# Shaping a helical minibinder against a Burkholderia DUF4376 protein

The starting design was a 94-residue minibinder that laid its first, third and fourth helices against a helical surface of the target, a DUF4376 domain-containing protein from Burkholderia cenocepacia. All structures and outcomes described here were computed from models of the complex, and none was measured.

Target sequence: MQNFIDAATGQVYAFEDDVAVDQVNGVYTFTTAHGVLLDAPDTLQPYTPPEQTQAELVAAAQVIQLSTLSVAYQAALAENVSYTTVAGQVASFQSDDLSVARLSRAVLAYLTTQKTPDGFYWVAADNTQVAFSYADLQGLAAALGAQSESAFTKYQELKAKINAATTVADVVAVTWGAD

Starting binder sequence: MKESEQKKVLEFREILVQFYDALVEAKEKGDEEGVRAIFREYAPQLKQAFREMGEEGKEEMKEILYNFEKVIKLLLGPEFKEVIEEFVREILEA

Predicted complex (target, then binder):
Amino acid sequence: MQNFIDAATGQVYAFEDDVAVDQVNGVYTFTTAHGVLLDAPDTLQPYTPPEQTQAELVAAAQVIQLSTLSVAYQAALAENVSYTTVAGQVASFQSDDLSVARLSRAVLAYLTTQKTPDGFYWVAADNTQVAFSYADLQGLAAALGAQSESAFTKYQELKAKINAATTVADVVAVTWGAD
Amino acid sequence: MKESEQKKVLEFREILVQFYDALVEAKEKGDEEGVRAIFREYAPQLKQAFREMGEEGKEEMKEILYNFEKVIKLLLGPEFKEVIEEFVREILEA
């Protein structure tokens, strides 16, 4: 990697080692296999970046990896959940915050009687009306809770691995899909 | 169950509903400290209301409280699992 800095702006440029560098009268030009880079500023000067410690590089990688992991965790929380009713009907249900709030409210509304009205239904992810008993409200709530707890446990384990890593390679290796 | 005992049971359930509604509002705002403050506000009220019930009422409300525990675990997510479990235990031991 060949580093240059634009003395006029302070912007740093990095060129691959196979880029040819020529200097005439203090002006640097850059040539690739495809020709001269015409958009490179004529104010570029050689630049030696400050040396970063391994600890600083690891910490920077950890910030990025934790952010990527957080996105994957949120996606896992939002995955639809398959549930089979007591009557044997299988359907997929949404697990977003609004869907969770609606389900929680329904469980609370029928807590005293532990019985839903005749004809009661719950709406599946494909908008199908699924006949639901109170036991089905509780069963779906348990299924949503199990997905949330499983995802949370995995997230905590992977965060601990990222935070314990001592090399950039070990940080980057920790991904949601790696198990 | 006696009418006076039924009123105590109804009071306990009304406090649970108020507590639930407060939790939903705090969750919608993303107010994690607000959620924790709501647990601290409602715990003494629920403990006192539970303590004042007779054994039949307590047994009935124990089942309701366990179902409520599942509801708020779902609402608040696993980050609050330990807070929720301690809250329920404290009420049941009141």

On binder helix 1, R13 hydrogen-bonded to target T112, Y20 rested on target S104, R105 and L108, and D21 formed a salt bridge with target R105. Helix 3 supplied mostly nonpolar contacts: I64 and N67 met target L111, F68 met target L108, V71 covered target S104 and V107, and L74 sat among target V100, L103, A141 and L144. On helix 4, P78 lay against target S148 and F152, E79 also touched F152, and K81 paired with target E149.

Each variant was made from the running best and compared with it, and its mutations were carried forward only if it came out ahead.

## The polar rim and helix 3

The first variant combined K27Y in helix 1 with E63D in helix 3, and the modelled interface deteriorated. K27 had only grazed target D97, and E63 target Q114. The variant could not be placed reliably on the target, so there were no new contacts to explain the result.

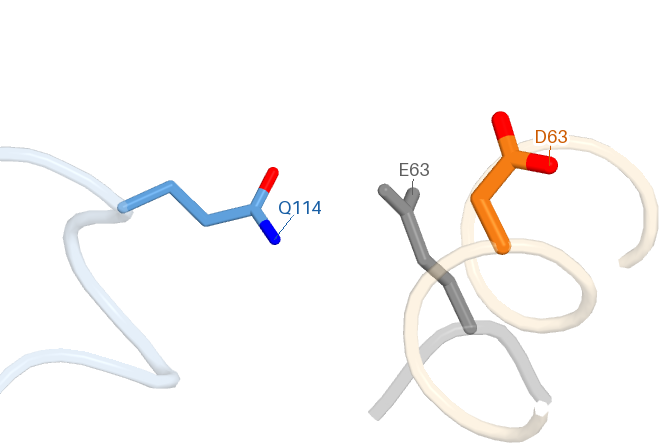
E63D beside target Q114, with the old side chain in gray, the new one in orange and the target residue in blue. These views use one predicted model apiece and draw its polar contacts as dashes; the description keeps to bonds found in a majority of the models.

L75V, in helix 3, had a positive predicted effect and became the running best. Leucine and valine alike made only glancing contact with target V100 and S104. Elsewhere, binder K81 gained packing against target E149, while binder Y20 and N67 lost theirs against target R105 and L111, respectively. The smaller side chain may have let the helices settle differently, but the contacts offered no clear explanation.

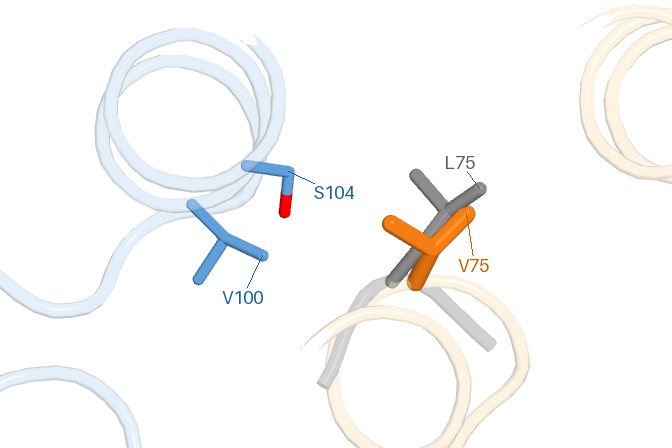
L75V beside target V100 and S104.

## The flanking contacts of helices 1 and 4

With R13M and P78K together, the modelled interface deteriorated sharply. In the running best, R13 had hydrogen-bonded to the backbone of target L108 and leaned on target L111 and T112, while P78 had rested on target F152. No dependable arrangement emerged for the variant. Methionine cannot donate arginine's side-chain hydrogen bond, and lysine lacks proline's rigid ring, so either mutation could have contributed.

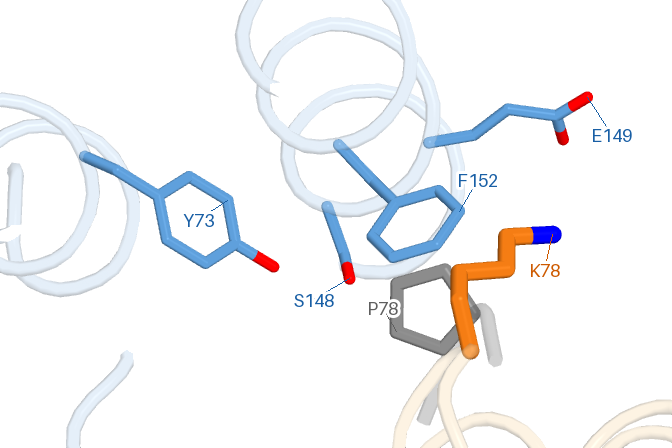
P78K with target Y73, S148, E149 and F152.

The predicted effect of L74V with K81G was strongly negative, and the binder's position was again uncertain. L74 had reached target A141 and L144, and K81 had formed a salt bridge with target E149. Valine has a shorter reach, glycine has no side chain, and both favor helices less than the residues they replaced. Any of these costs may have mattered.

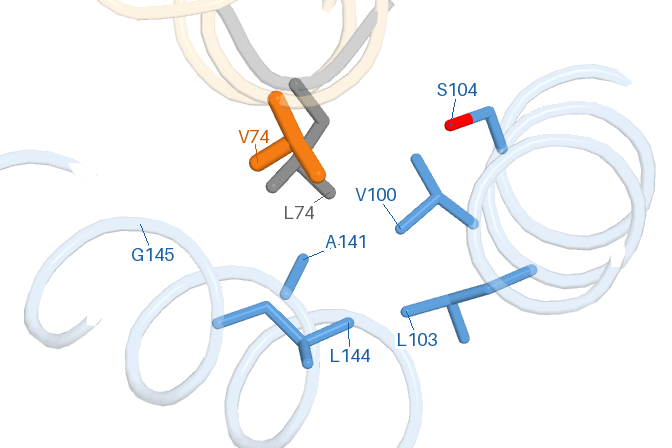
L74V with target V100, L103, S104, A141, L144 and G145.

Pairing E63K with K81R had a negative predicted effect. Binder position 63 still only brushed target Q114. R81 kept the salt bridge to target E149 but lost lysine's packing there, and binder N67 regained target L111. These modest shifts did not clearly account for the outcome.

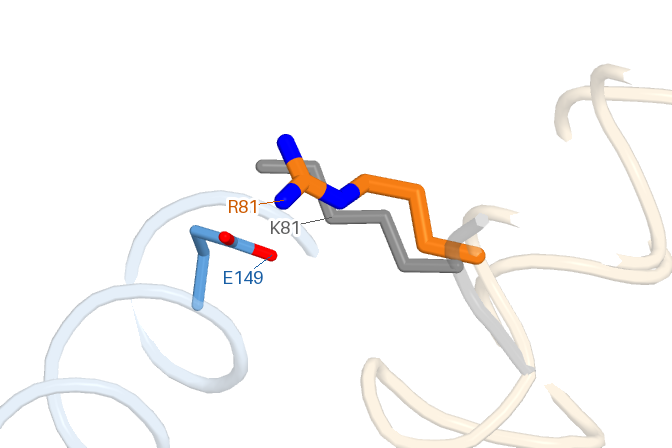
K81R beside target E149.

When Y20A, I64F and K81M were introduced together, the modelled interface deteriorated. A20 still touched target L108 but no longer reached S104, and F64 met target L111 as isoleucine had. M81 lay against target E149 but, being uncharged, could not form the salt bridge. The losses at binder positions 20 and 81 were plausible causes, although neither was isolated.

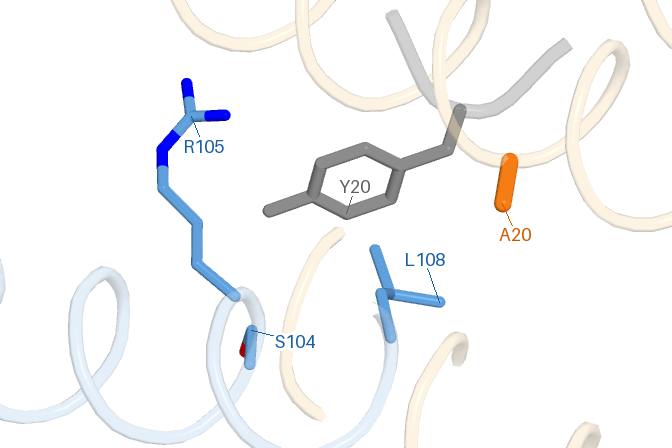
Y20A with target S104, R105 and L108.

With Y20H and E79P, the modelled interface improved greatly, and both mutations joined L75V in the running best. H20 kept tyrosine's packing against target S104 and L108, reached R105 and added a hydrogen bond to S104. Its compact, polar ring seemed well suited to a site where a serine hydroxyl lay beside a leucine. P79 settled against target F152, which glutamate had only skimmed, offering a nonpolar ring to an aromatic side chain.

The changes spread further. Binder V24 met target A101, binder K27 formed a salt bridge with target D97, and binder N67 returned to target L111, although binder K81 lost its packing against target E149. This suggested a better overall seating, for which neither mutation could be credited alone.

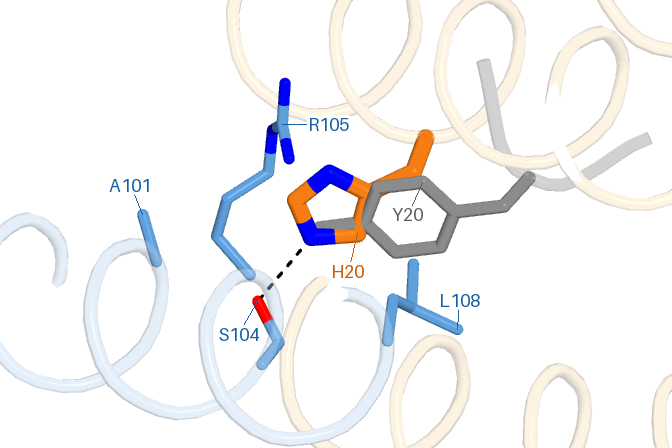
Y20H with target A101, S104, R105 and L108.

## The nonpolar patches around target L144 and L108

L74P had a negative predicted effect. Proline kept leucine's contacts with target V100 and L144 but lost A141. The salt bridge from binder K27 to target D97 also disappeared, as did the contact of binder V71 with target L108, while binder P78 gained target S148. Proline lacks the backbone NH used in helical hydrogen bonding, so it may have distorted helix 3 as well as covering less of the patch.

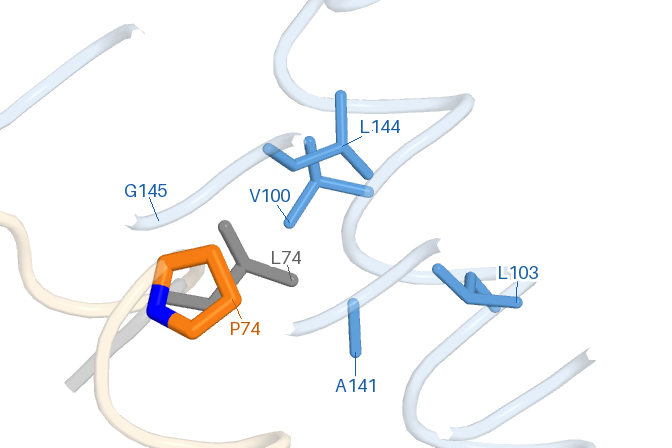
L74P with target V100, L103, A141, L144 and G145.

The combination of R13Y, N67Q and F80W improved the modelled interface and became the running best. Y13 preserved arginine's hydrogen bond to the backbone of target L108 and added packing against L108 and T112, as a broad ring tipped with a hydroxyl can. Q67 stayed on target L111 but lost asparagine's hydrogen bond to target Q138, and neither F80 nor W80 touched the target consistently. Binder P78 gained target S148, and binder F68 lost target L108. Y13 offered the most visible explanation, but it was never tested alone.

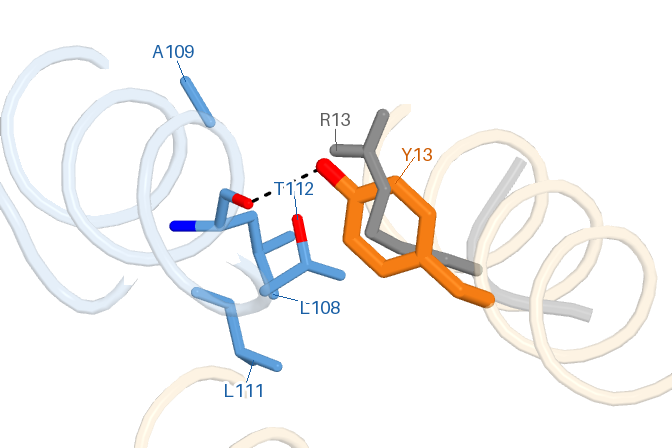
R13Y with target L108, A109, L111 and T112.

For L74F, K81R and V83E together, the predicted effect was negative. F74 retained target V100, A141 and L144 and added L103 and S104. R81 formed a salt bridge with target E149, which K81 by then scarcely reached, and binder position 83 had no lasting contact before or after. Target L108 gained binder V17 but lost binder V71. Extra contacts, even a salt bridge, did not guarantee a better design.

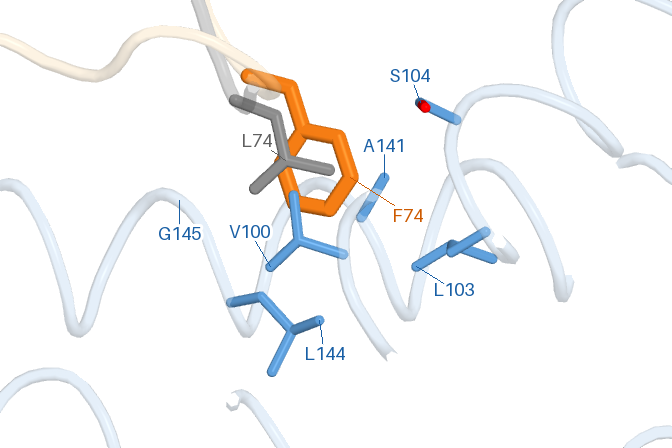
L74F with target V100, L103, S104, A141, L144 and G145.

When L74F was paired with E93G, the modelled interface deteriorated. The ring made the same added contacts, and target L108 again exchanged binder V71 for V17. Position 93, in binder helix 4, engaged the target with neither residue. Suspicion therefore fell on the bulk of phenylalanine, although glycine could have affected the binder's own fold.

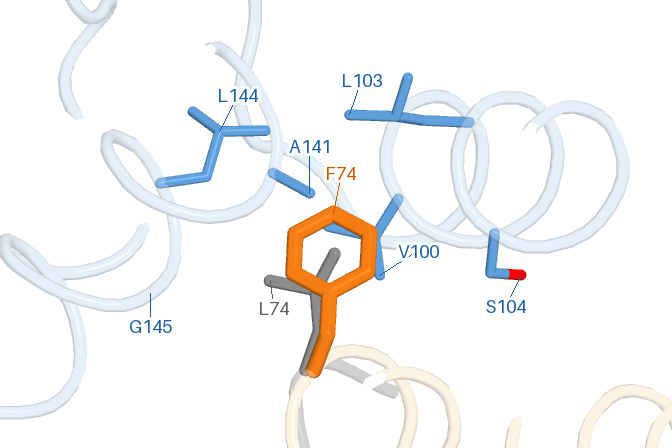
L74F among target V100, L103, S104, A141, L144 and G145.

A variant carrying L16M, P44G and L74F had a negative predicted effect. Binder positions 16 and 44, in helices 1 and 2, made no persistent target contact in either form, and F74 again spread onto target L103 and S104. This time, target L111 gained binder Y13 and lost binder I64. The repeated setbacks with different companions suggested that the ring disturbed the seating of helix 3 in this background.

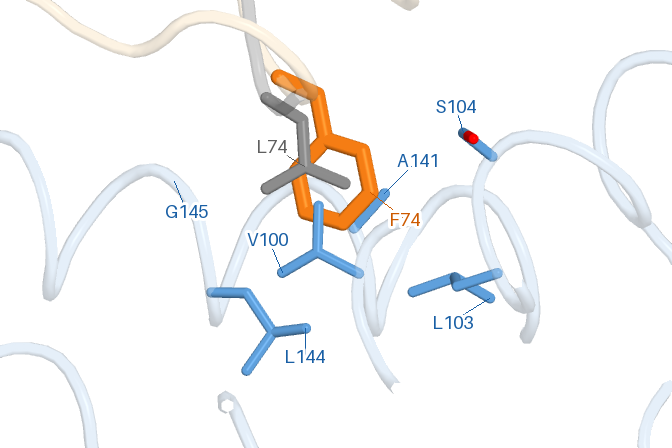
L74F alongside target V100, L103, S104, A141, L144 and G145.

## In and around the contact face

A22L, in helix 1, left the modelled interface essentially unchanged and was not kept. Neither alanine nor leucine made stable contact with the target, consistent with a position outside the interface.

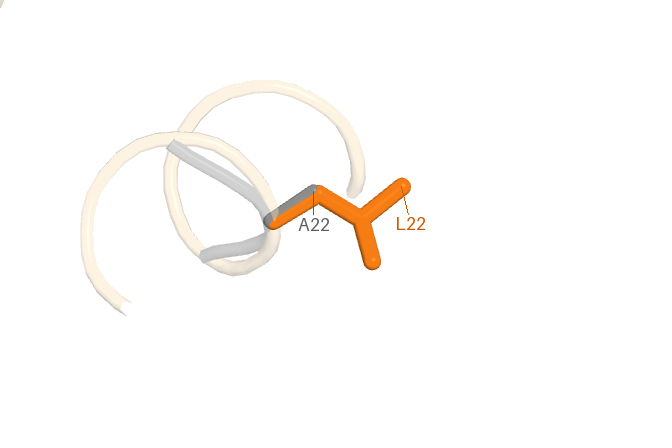
A22L, with no target residue near enough to be drawn.

The predicted effect of Q6A, L74F and V75L was roughly neutral, so the running best stood. Position 6 in binder helix 1 remained without regular contact, and F74 again added target L103 and S104. The restored L75 rested on target A101, whereas valine had only grazed V100 and S104. Target L108 lost binder V71 but gained binder V17 and F68. Leucine next door may have helped accommodate phenylalanine, though a contribution from Q6A could not be excluded.

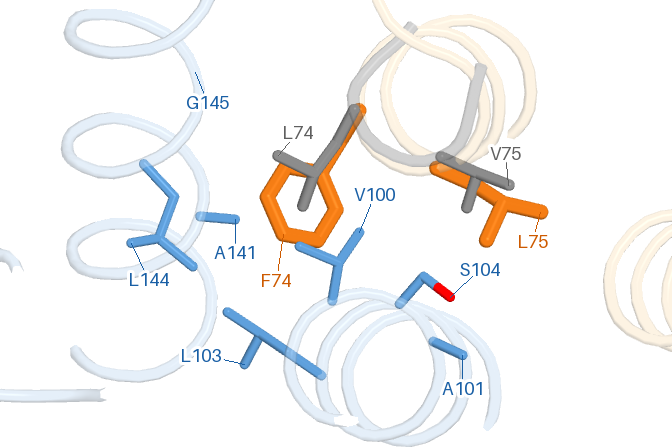
L74F and V75L with target V100, A101, L103, S104, A141, L144 and G145.

With P78K alone, the modelled interface deteriorated. Lysine kept proline's contact with target F152, lost S148, and gained both packing and a salt bridge with E149. The new charge pair apparently did not make up for losing a compact ring that may also have shaped the beginning of helix 4.

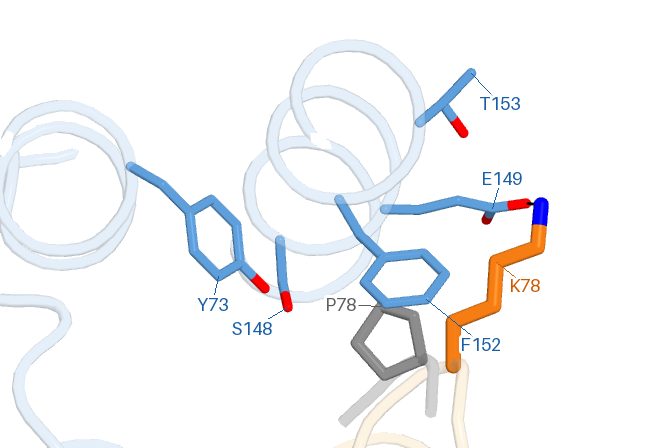
P78K with target Y73, S148, E149, F152 and T153.

Q67L, in helix 3, made no appreciable difference to the modelled interface and was not carried forward. Both side chains lay against target L111, suggesting that glutamine's amide was dispensable there.

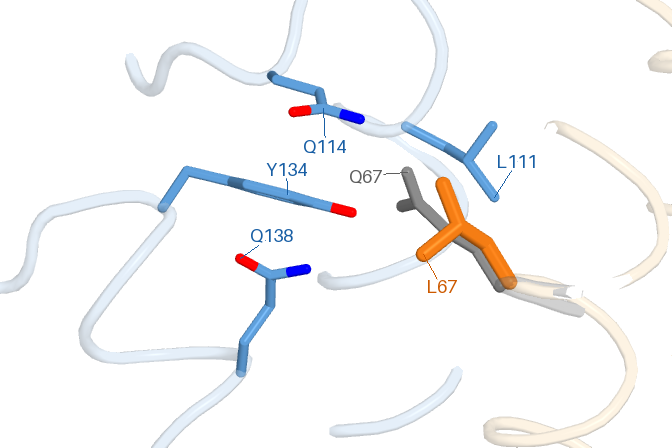
Q67L with target L111, Q114, Y134 and Q138.

## The whole interface

The best design overall carried R13Y, Y20H, N67Q, L75V, E79P and F80W. Its interface was modelled with confidence and had improved greatly over that of the starting design.

Final binder sequence: MKESEQKKVLEFYEILVQFHDALVEAKEKGDEEGVRAIFREYAPQLKQAFREMGEEGKEEMKEILYQFEKVIKLVLGPPWKEVIEEFVREILEA

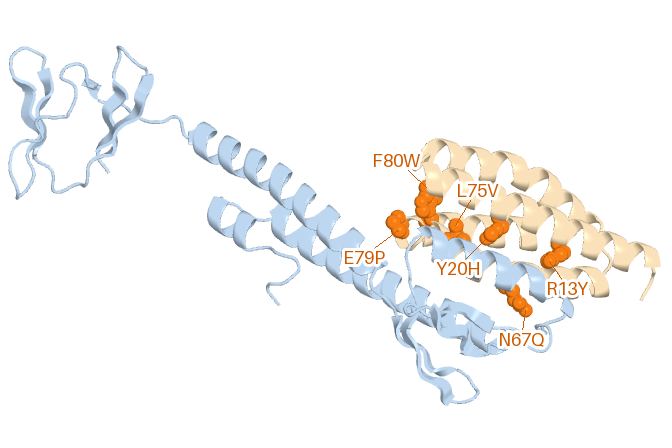
The final complex, with the target in pale blue, the binder in pale orange and side chains that differ from the start as orange spheres.

Along binder helix 1, the predictions favored rings that could both pack and hydrogen-bond: Y13 at target L108 and T112, and H20 at target S104. Beside them, binder V24 covered target A101, while binder D21 and K27 complemented the charges of target R105 and D97. On helix 3, they favored aliphatic side chains, with I64 on target L111, V71 across target S104, V107 and L108, and L74 on target V100, A141 and L144, next to a small V75. Binder position 67 accepted glutamine or leucine. On helix 4, the favored design set two prolines, P78 and P79, against target F152.

The predictions argued most directly against proline at binder position 74 and lysine at 78. Less certainly, because other mutations accompanied them, they discouraged alanine at 20, methionine at 13 and valine at 74, while phenylalanine at 74 was at best tolerated. Overall, they favored side chains that fitted together across the three contacting helices over those that merely added bulk or another salt bridge.